User: The target is ferrous iron transport protein A from Ruminococcus, and the binder is an antibody Fv. Where do they meet?

Target: MPSEKPVRPLHTLAYGETAVITSMYLHGAIRQRLQDLGWITGTAVRCLHTAGGGDPTAYAVRGGVVALRKCDAKMILVQ

Starting design: VH: EVQLVESGGGLVKPGGSLRLSCAASGFTFSNSVMHWVRQTPEKRLEWVATIVSGGNLKYFPDSVKGRFTISRDNAKNSLYLQMNSLRAEDTAVYYCARQNYIYRSSTVLSALVWGQGTTVTVSS VL: DIVMTQTPLSLSVTPGQPASISCKSSQRDSKYKENVYPNWYLQKPGQSPQLLIYYTSNRESGVPDRFSGSGSGTDFTLKISRVEAEDVGVYYCMQLDYLPFTFGGGTKVEIK

Expert: The heavy chain covers the target's N-terminal stretch from P2 to P9, along with T22, T41 and L77, while the light chain meets target Y25 through R31. Numbering is sequential along each chain. All structures and outcomes here are computed predictions, not assay results.

User: Is heavy-chain N31D/Y101K a gain, a loss or neutral for binding?

Expert: A large predicted loss, so the start remains the working design. Heavy-chain N31 hydrogen-bonds to the backbone of target E4 and V7, and heavy-chain Y101 rests against target V7 and T22. The variant cannot be placed reliably. New charges may suit these spots poorly, but neither mutation is tested alone.

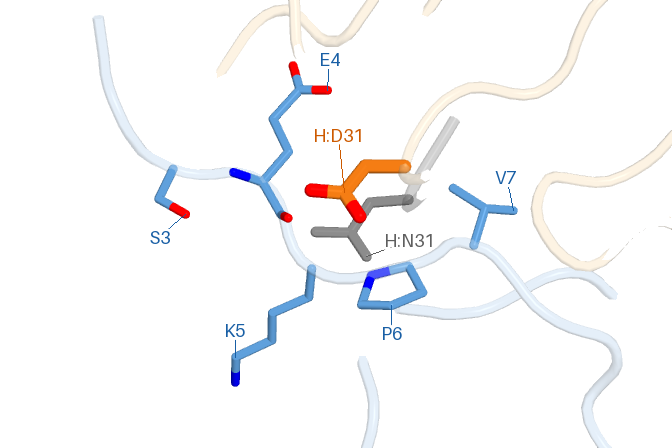
Heavy-chain N31D beside target S3 through V7, with the old side chain gray, the new one orange and target residues blue. Here and below, any dashes link polar atoms that lie close in one sampled model; the text counts only contacts that most of the models share.

User: Where does heavy-chain S53E stand relative to the working design?

Expert: Far behind in predicted binding. The serine sits against target P6 and hydrogen-bonds to the backbone of target V7. No dependable pose emerges with glutamate, which is probably too long for so close an approach.

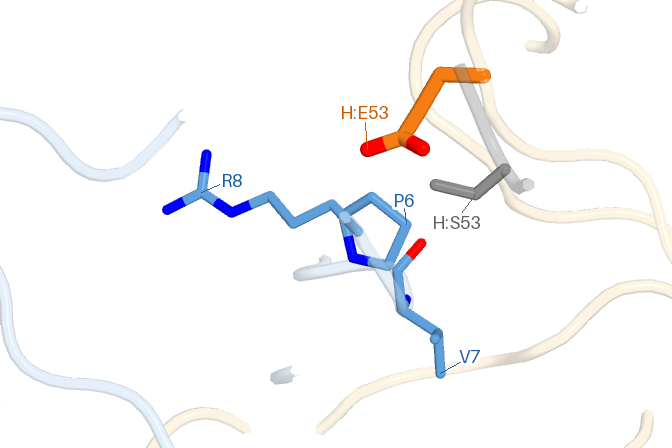
Heavy-chain S53E with target P6, V7 and R8.

User: How does heavy-chain L57V affect the bound state?

Expert: The modelled bound state is stabilised, and the mutation joins the working design. Leucine contacts target P9 and K74, whereas valine keeps only P9. A compact side chain may fit better beside the proline, though the contacts alone don't explain the gain.

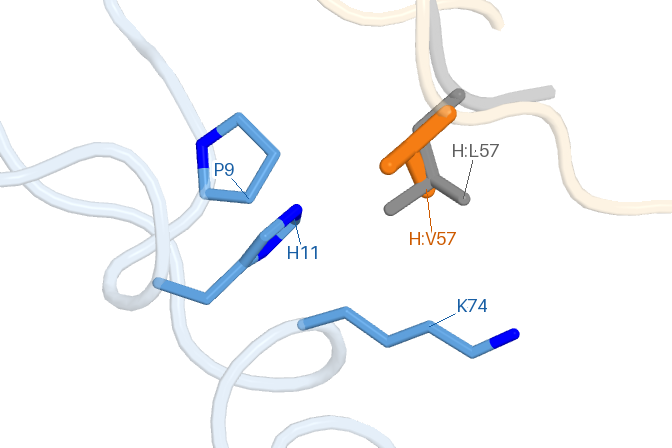
Heavy-chain L57V with target P9, H11 and K74.

User: Does heavy-chain S106R/light-chain Y32R bind more tightly?

Expert: No, it is predicted to bind far less tightly. Heavy-chain position 106 only grazes target T41 and G42 either way. Light-chain Y32 lies against target G28, A29 and Q32, and arginine loses the Q32 contact. A flat ring may cover that patch better, but either mutation could be responsible.

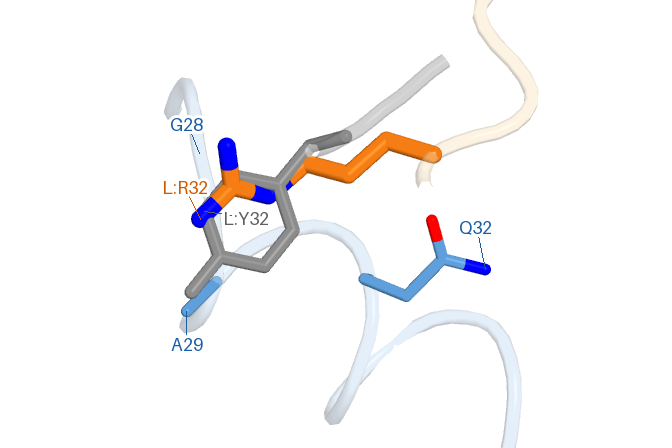
Light-chain Y32R with target G28, A29 and Q32.

User: Does light-chain Y98T/F101Y make a better or a worse binder?

Expert: A much worse one, by prediction. Light-chain Y98 contacts target H27 and hydrogen-bonds to target R31, while light-chain F101 meets target Y25. The variant's placement is uncertain, so lost reach at 98 and an awkward hydroxyl at 101 are only possible causes.

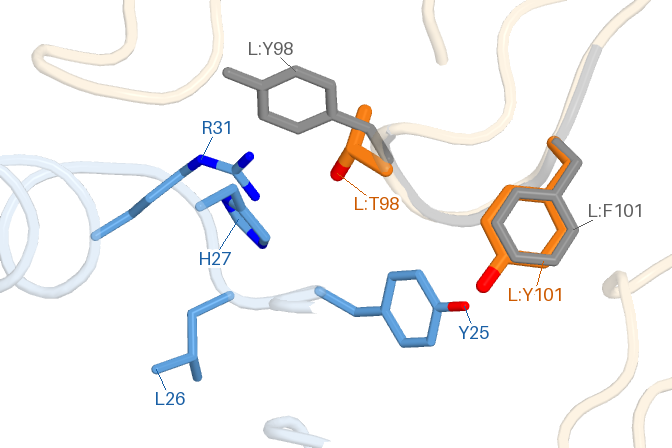
Light-chain Y98T/F101Y laid onto the earlier pose, with target Y25, H27 and R31.

User: Gain, loss or neutral for heavy-chain V52A/N56R?

Expert: A predicted loss. Heavy-chain V52 spans target P9 and L77, but alanine reaches only P9. Arginine gives up the asparagine's faint contact with target P9, H11 and T12. Elsewhere the light chain gains contacts, while the heavy chain loses some with target Y25 and T41. Thinner hydrophobic packing may contribute, though the mutations aren't separated.

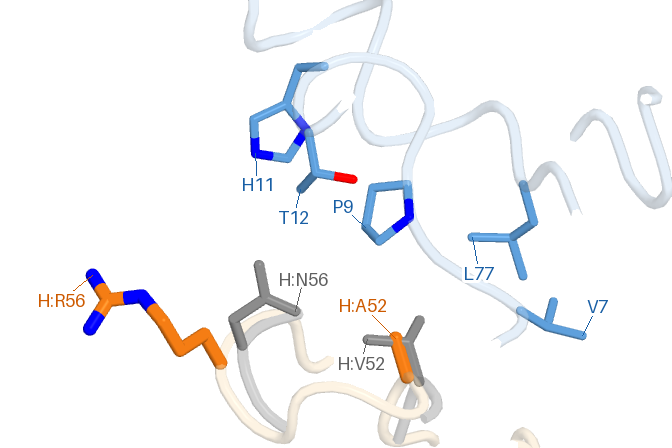
Heavy-chain V52A/N56R with target P9, H11, T12 and L77.

User: Where does heavy-chain Q99H stand against the working design?

Expert: Ahead in predicted binding, so it is carried forward. Glutamine hydrogen-bonds to target S23, whereas histidine merely brushes target S23 and Y25. Light-chain Y98 also loses its hydrogen bond to target R31. These changes don't account for the improvement.

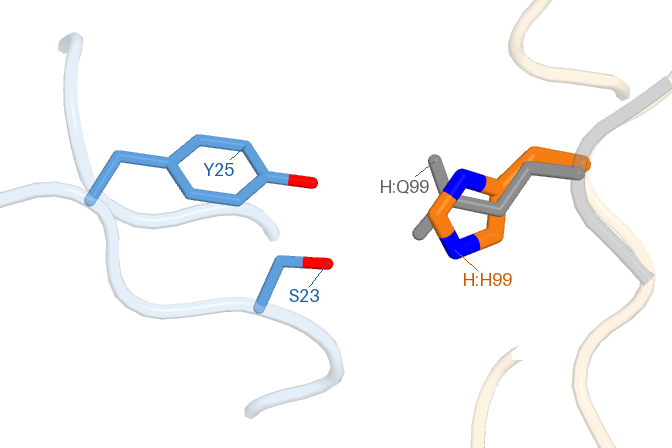
Heavy-chain Q99H with target S23 and Y25.

User: What does heavy-chain Y59F/light-chain L99R do to the bound state?

Expert: It strongly destabilises the modelled complex, leaving no trustworthy pose. Both original residues lean on target Y25, and heavy-chain Y59 also meets target M75 and hydrogen-bonds to the backbone of target K74. Removing the hydroxyl, or putting charge into this largely nonpolar cluster, could explain it.

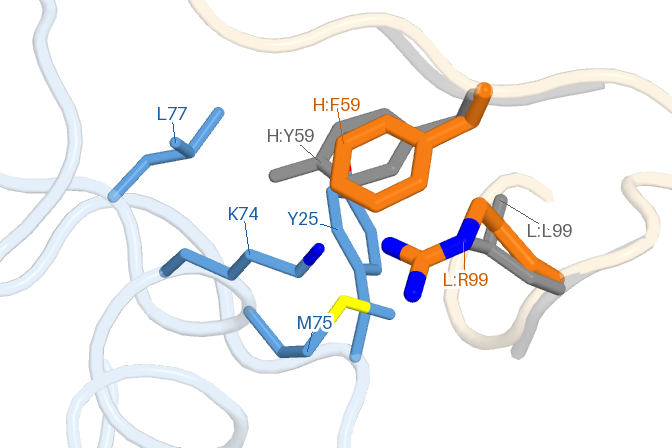
Heavy-chain Y59F/light-chain L99R laid onto the earlier pose, with target Y25, K74 and M75.

User: Does heavy-chain H99Y bind more tightly than the working design?

Expert: No, far less tightly in the prediction. Histidine lies just within reach of target S23 and Y25, and the tyrosine variant has no reliable placement. The larger ring may overfill the space.

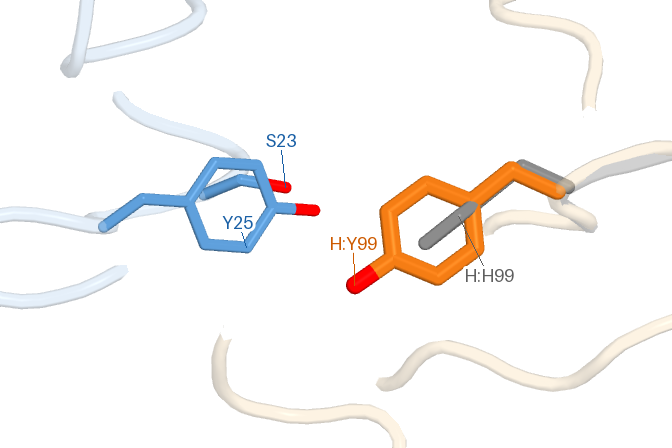
Heavy-chain H99Y laid onto the earlier pose, with target S23 and Y25.

User: Is the binder better or worse with light-chain D97Y?

Expert: Neither; predicted binding stays comparable, and the working design keeps aspartate. Its backbone hydrogen bond to target R31 gives way to glancing contacts with target M24, Y25 and R31. The ring seems to add little useful packing.

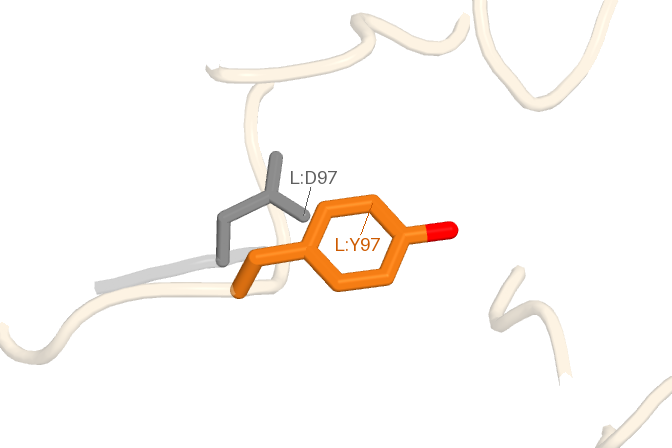
Light-chain D97Y, with no target residue near enough to be drawn.

User: Is light-chain L99Y a gain, a loss or neutral?

Expert: A large computed loss. Leucine nestles against target Y25 while its backbone hydrogen-bonds to target H27. With tyrosine the pose is unresolved, suggesting that this spot suits a smaller, aliphatic side chain.

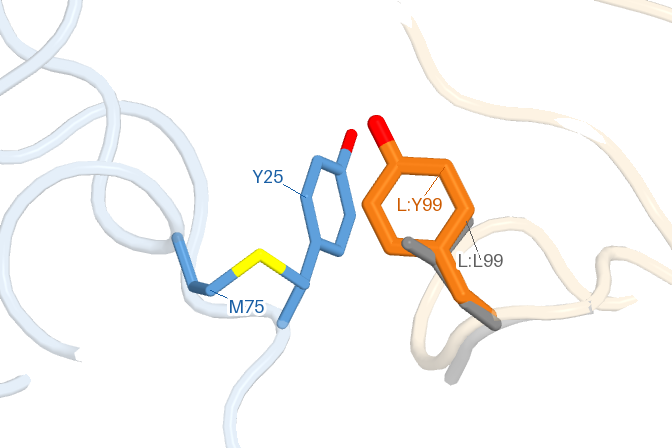
Light-chain L99Y laid onto the earlier pose, with target Y25 and M75.

User: How does heavy-chain V108A/light-chain L99Q compare with the working design?

Expert: It falls far behind in predicted binding, and the pose shifts. Alanine loses the valine's contacts with target T22 and T41, while glutamine leaves target Y25 and H27 and only skims target R62. Contacts with target P2 and R31 are lost too. Both mutations remove hydrophobic surface that may anchor the binder.

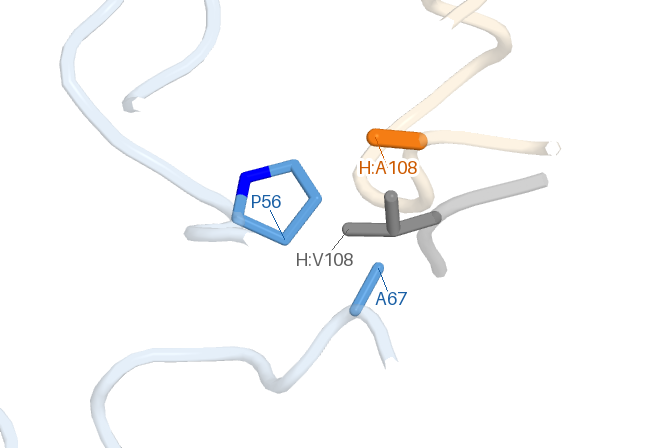
Heavy-chain V108A, with the old binder laid onto the new pose beside target P56 and A67.

User: What is the impact of heavy-chain Y103D on the bound state?

Expert: It is predicted to be greatly destabilised. The tyrosine lies against target P2 and hydrogen-bonds to target Q79. Aspartate yields no convincing pose, and probably lacks the surface and reach to do both jobs.

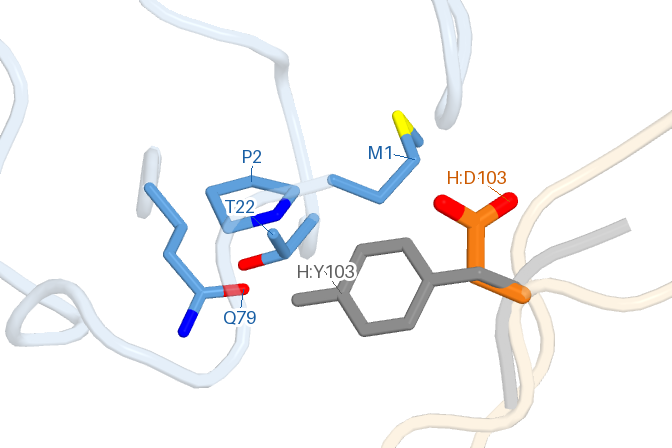
Heavy-chain Y103D laid onto the earlier pose, with target M1, P2, T22 and Q79.

User: Does heavy-chain H99T tighten binding?

Expert: No, computed binding is weaker. Threonine lacks the histidine's light touch on target S23 and Y25. Light-chain Y98 regains its hydrogen bond to target R31, but those from heavy-chain Y101 to target S23 and light-chain L99 to target H27 disappear. Histidine may have the shape to support its neighbours without crowding them.

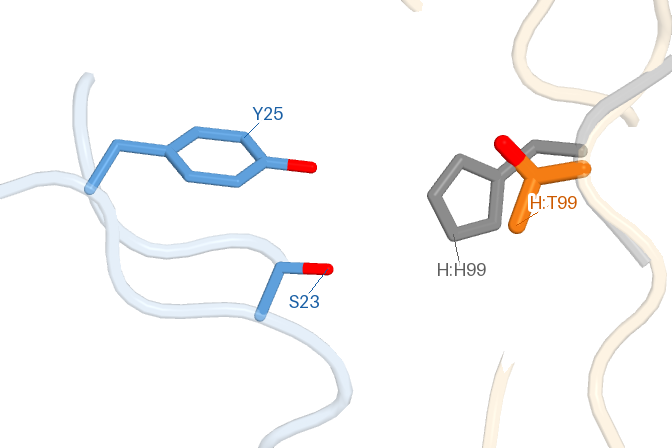
Heavy-chain H99T with target S23 and Y25.

User: Does heavy-chain N56D/N100R give a better or a worse binder?

Expert: A better one, as modelled, and both mutations enter the working design. Heavy-chain position 56 still only grazes target P9, H11 and T12, and heavy-chain position 100 has no persistent target contact before or after. Electrostatics or loop shape might be involved, but the contacts offer no explanation and neither mutation can be credited alone.

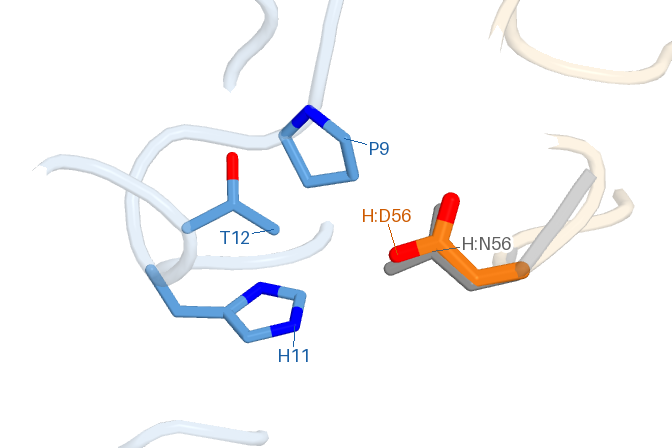
Heavy-chain N56D with target P9, H11 and T12.

User: Which design is best overall?

Expert: The one carrying heavy-chain N56D/L57V/Q99H/N100R. It is predicted to bind far better than the start, with a confidently modelled interface.

Its sequence: VH: EVQLVESGGGLVKPGGSLRLSCAASGFTFSNSVMHWVRQTPEKRLEWVATIVSGGDVKYFPDSVKGRFTISRDNAKNSLYLQMNSLRAEDTAVYYCARHRYIYRSSTVLSALVWGQGTTVTVSS VL: DIVMTQTPLSLSVTPGQPASISCKSSQRDSKYKENVYPNWYLQKPGQSPQLLIYYTSNRESGVPDRFSGSGSGTDFTLKISRVEAEDVGVYYCMQLDYLPFTFGGGTKVEIK

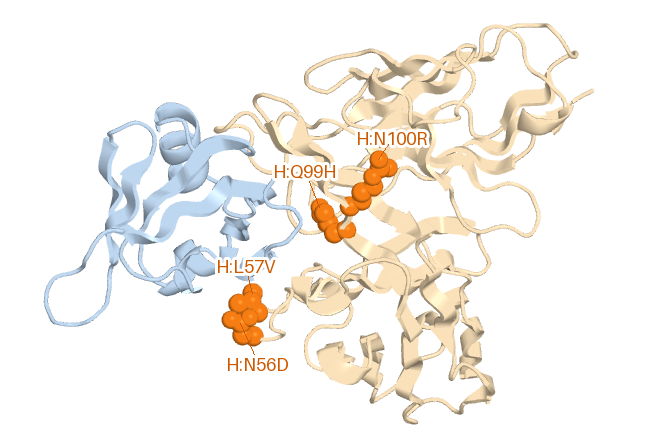
The whole final complex, with the target pale blue, the binder pale orange and the side chains that differ from the start as orange spheres.

User: What does this target want from a binder?

Expert: Along the target's N-terminal stretch, the predictions favor a small residue at heavy-chain 53, compact valine at heavy-chain 57 and tyrosine at heavy-chain 103. Near target Y25, they favor leucine at light-chain 99, and histidine over glutamine, threonine or tyrosine at heavy-chain 99.

Paired mutations give less specific support for keeping polar N31, hydrophobic V52 and V108, and aromatic Y59 and Y101 on the heavy chain, plus aromatic Y32, Y98 and F101 on the light chain. Added charge is favored as the heavy-chain D56 and R100 pair, at or beyond the interface's edge. The predictions argue against swapping contacting aromatics for charged residues, or enlarging the side chains that sit close to target V7 and Y25.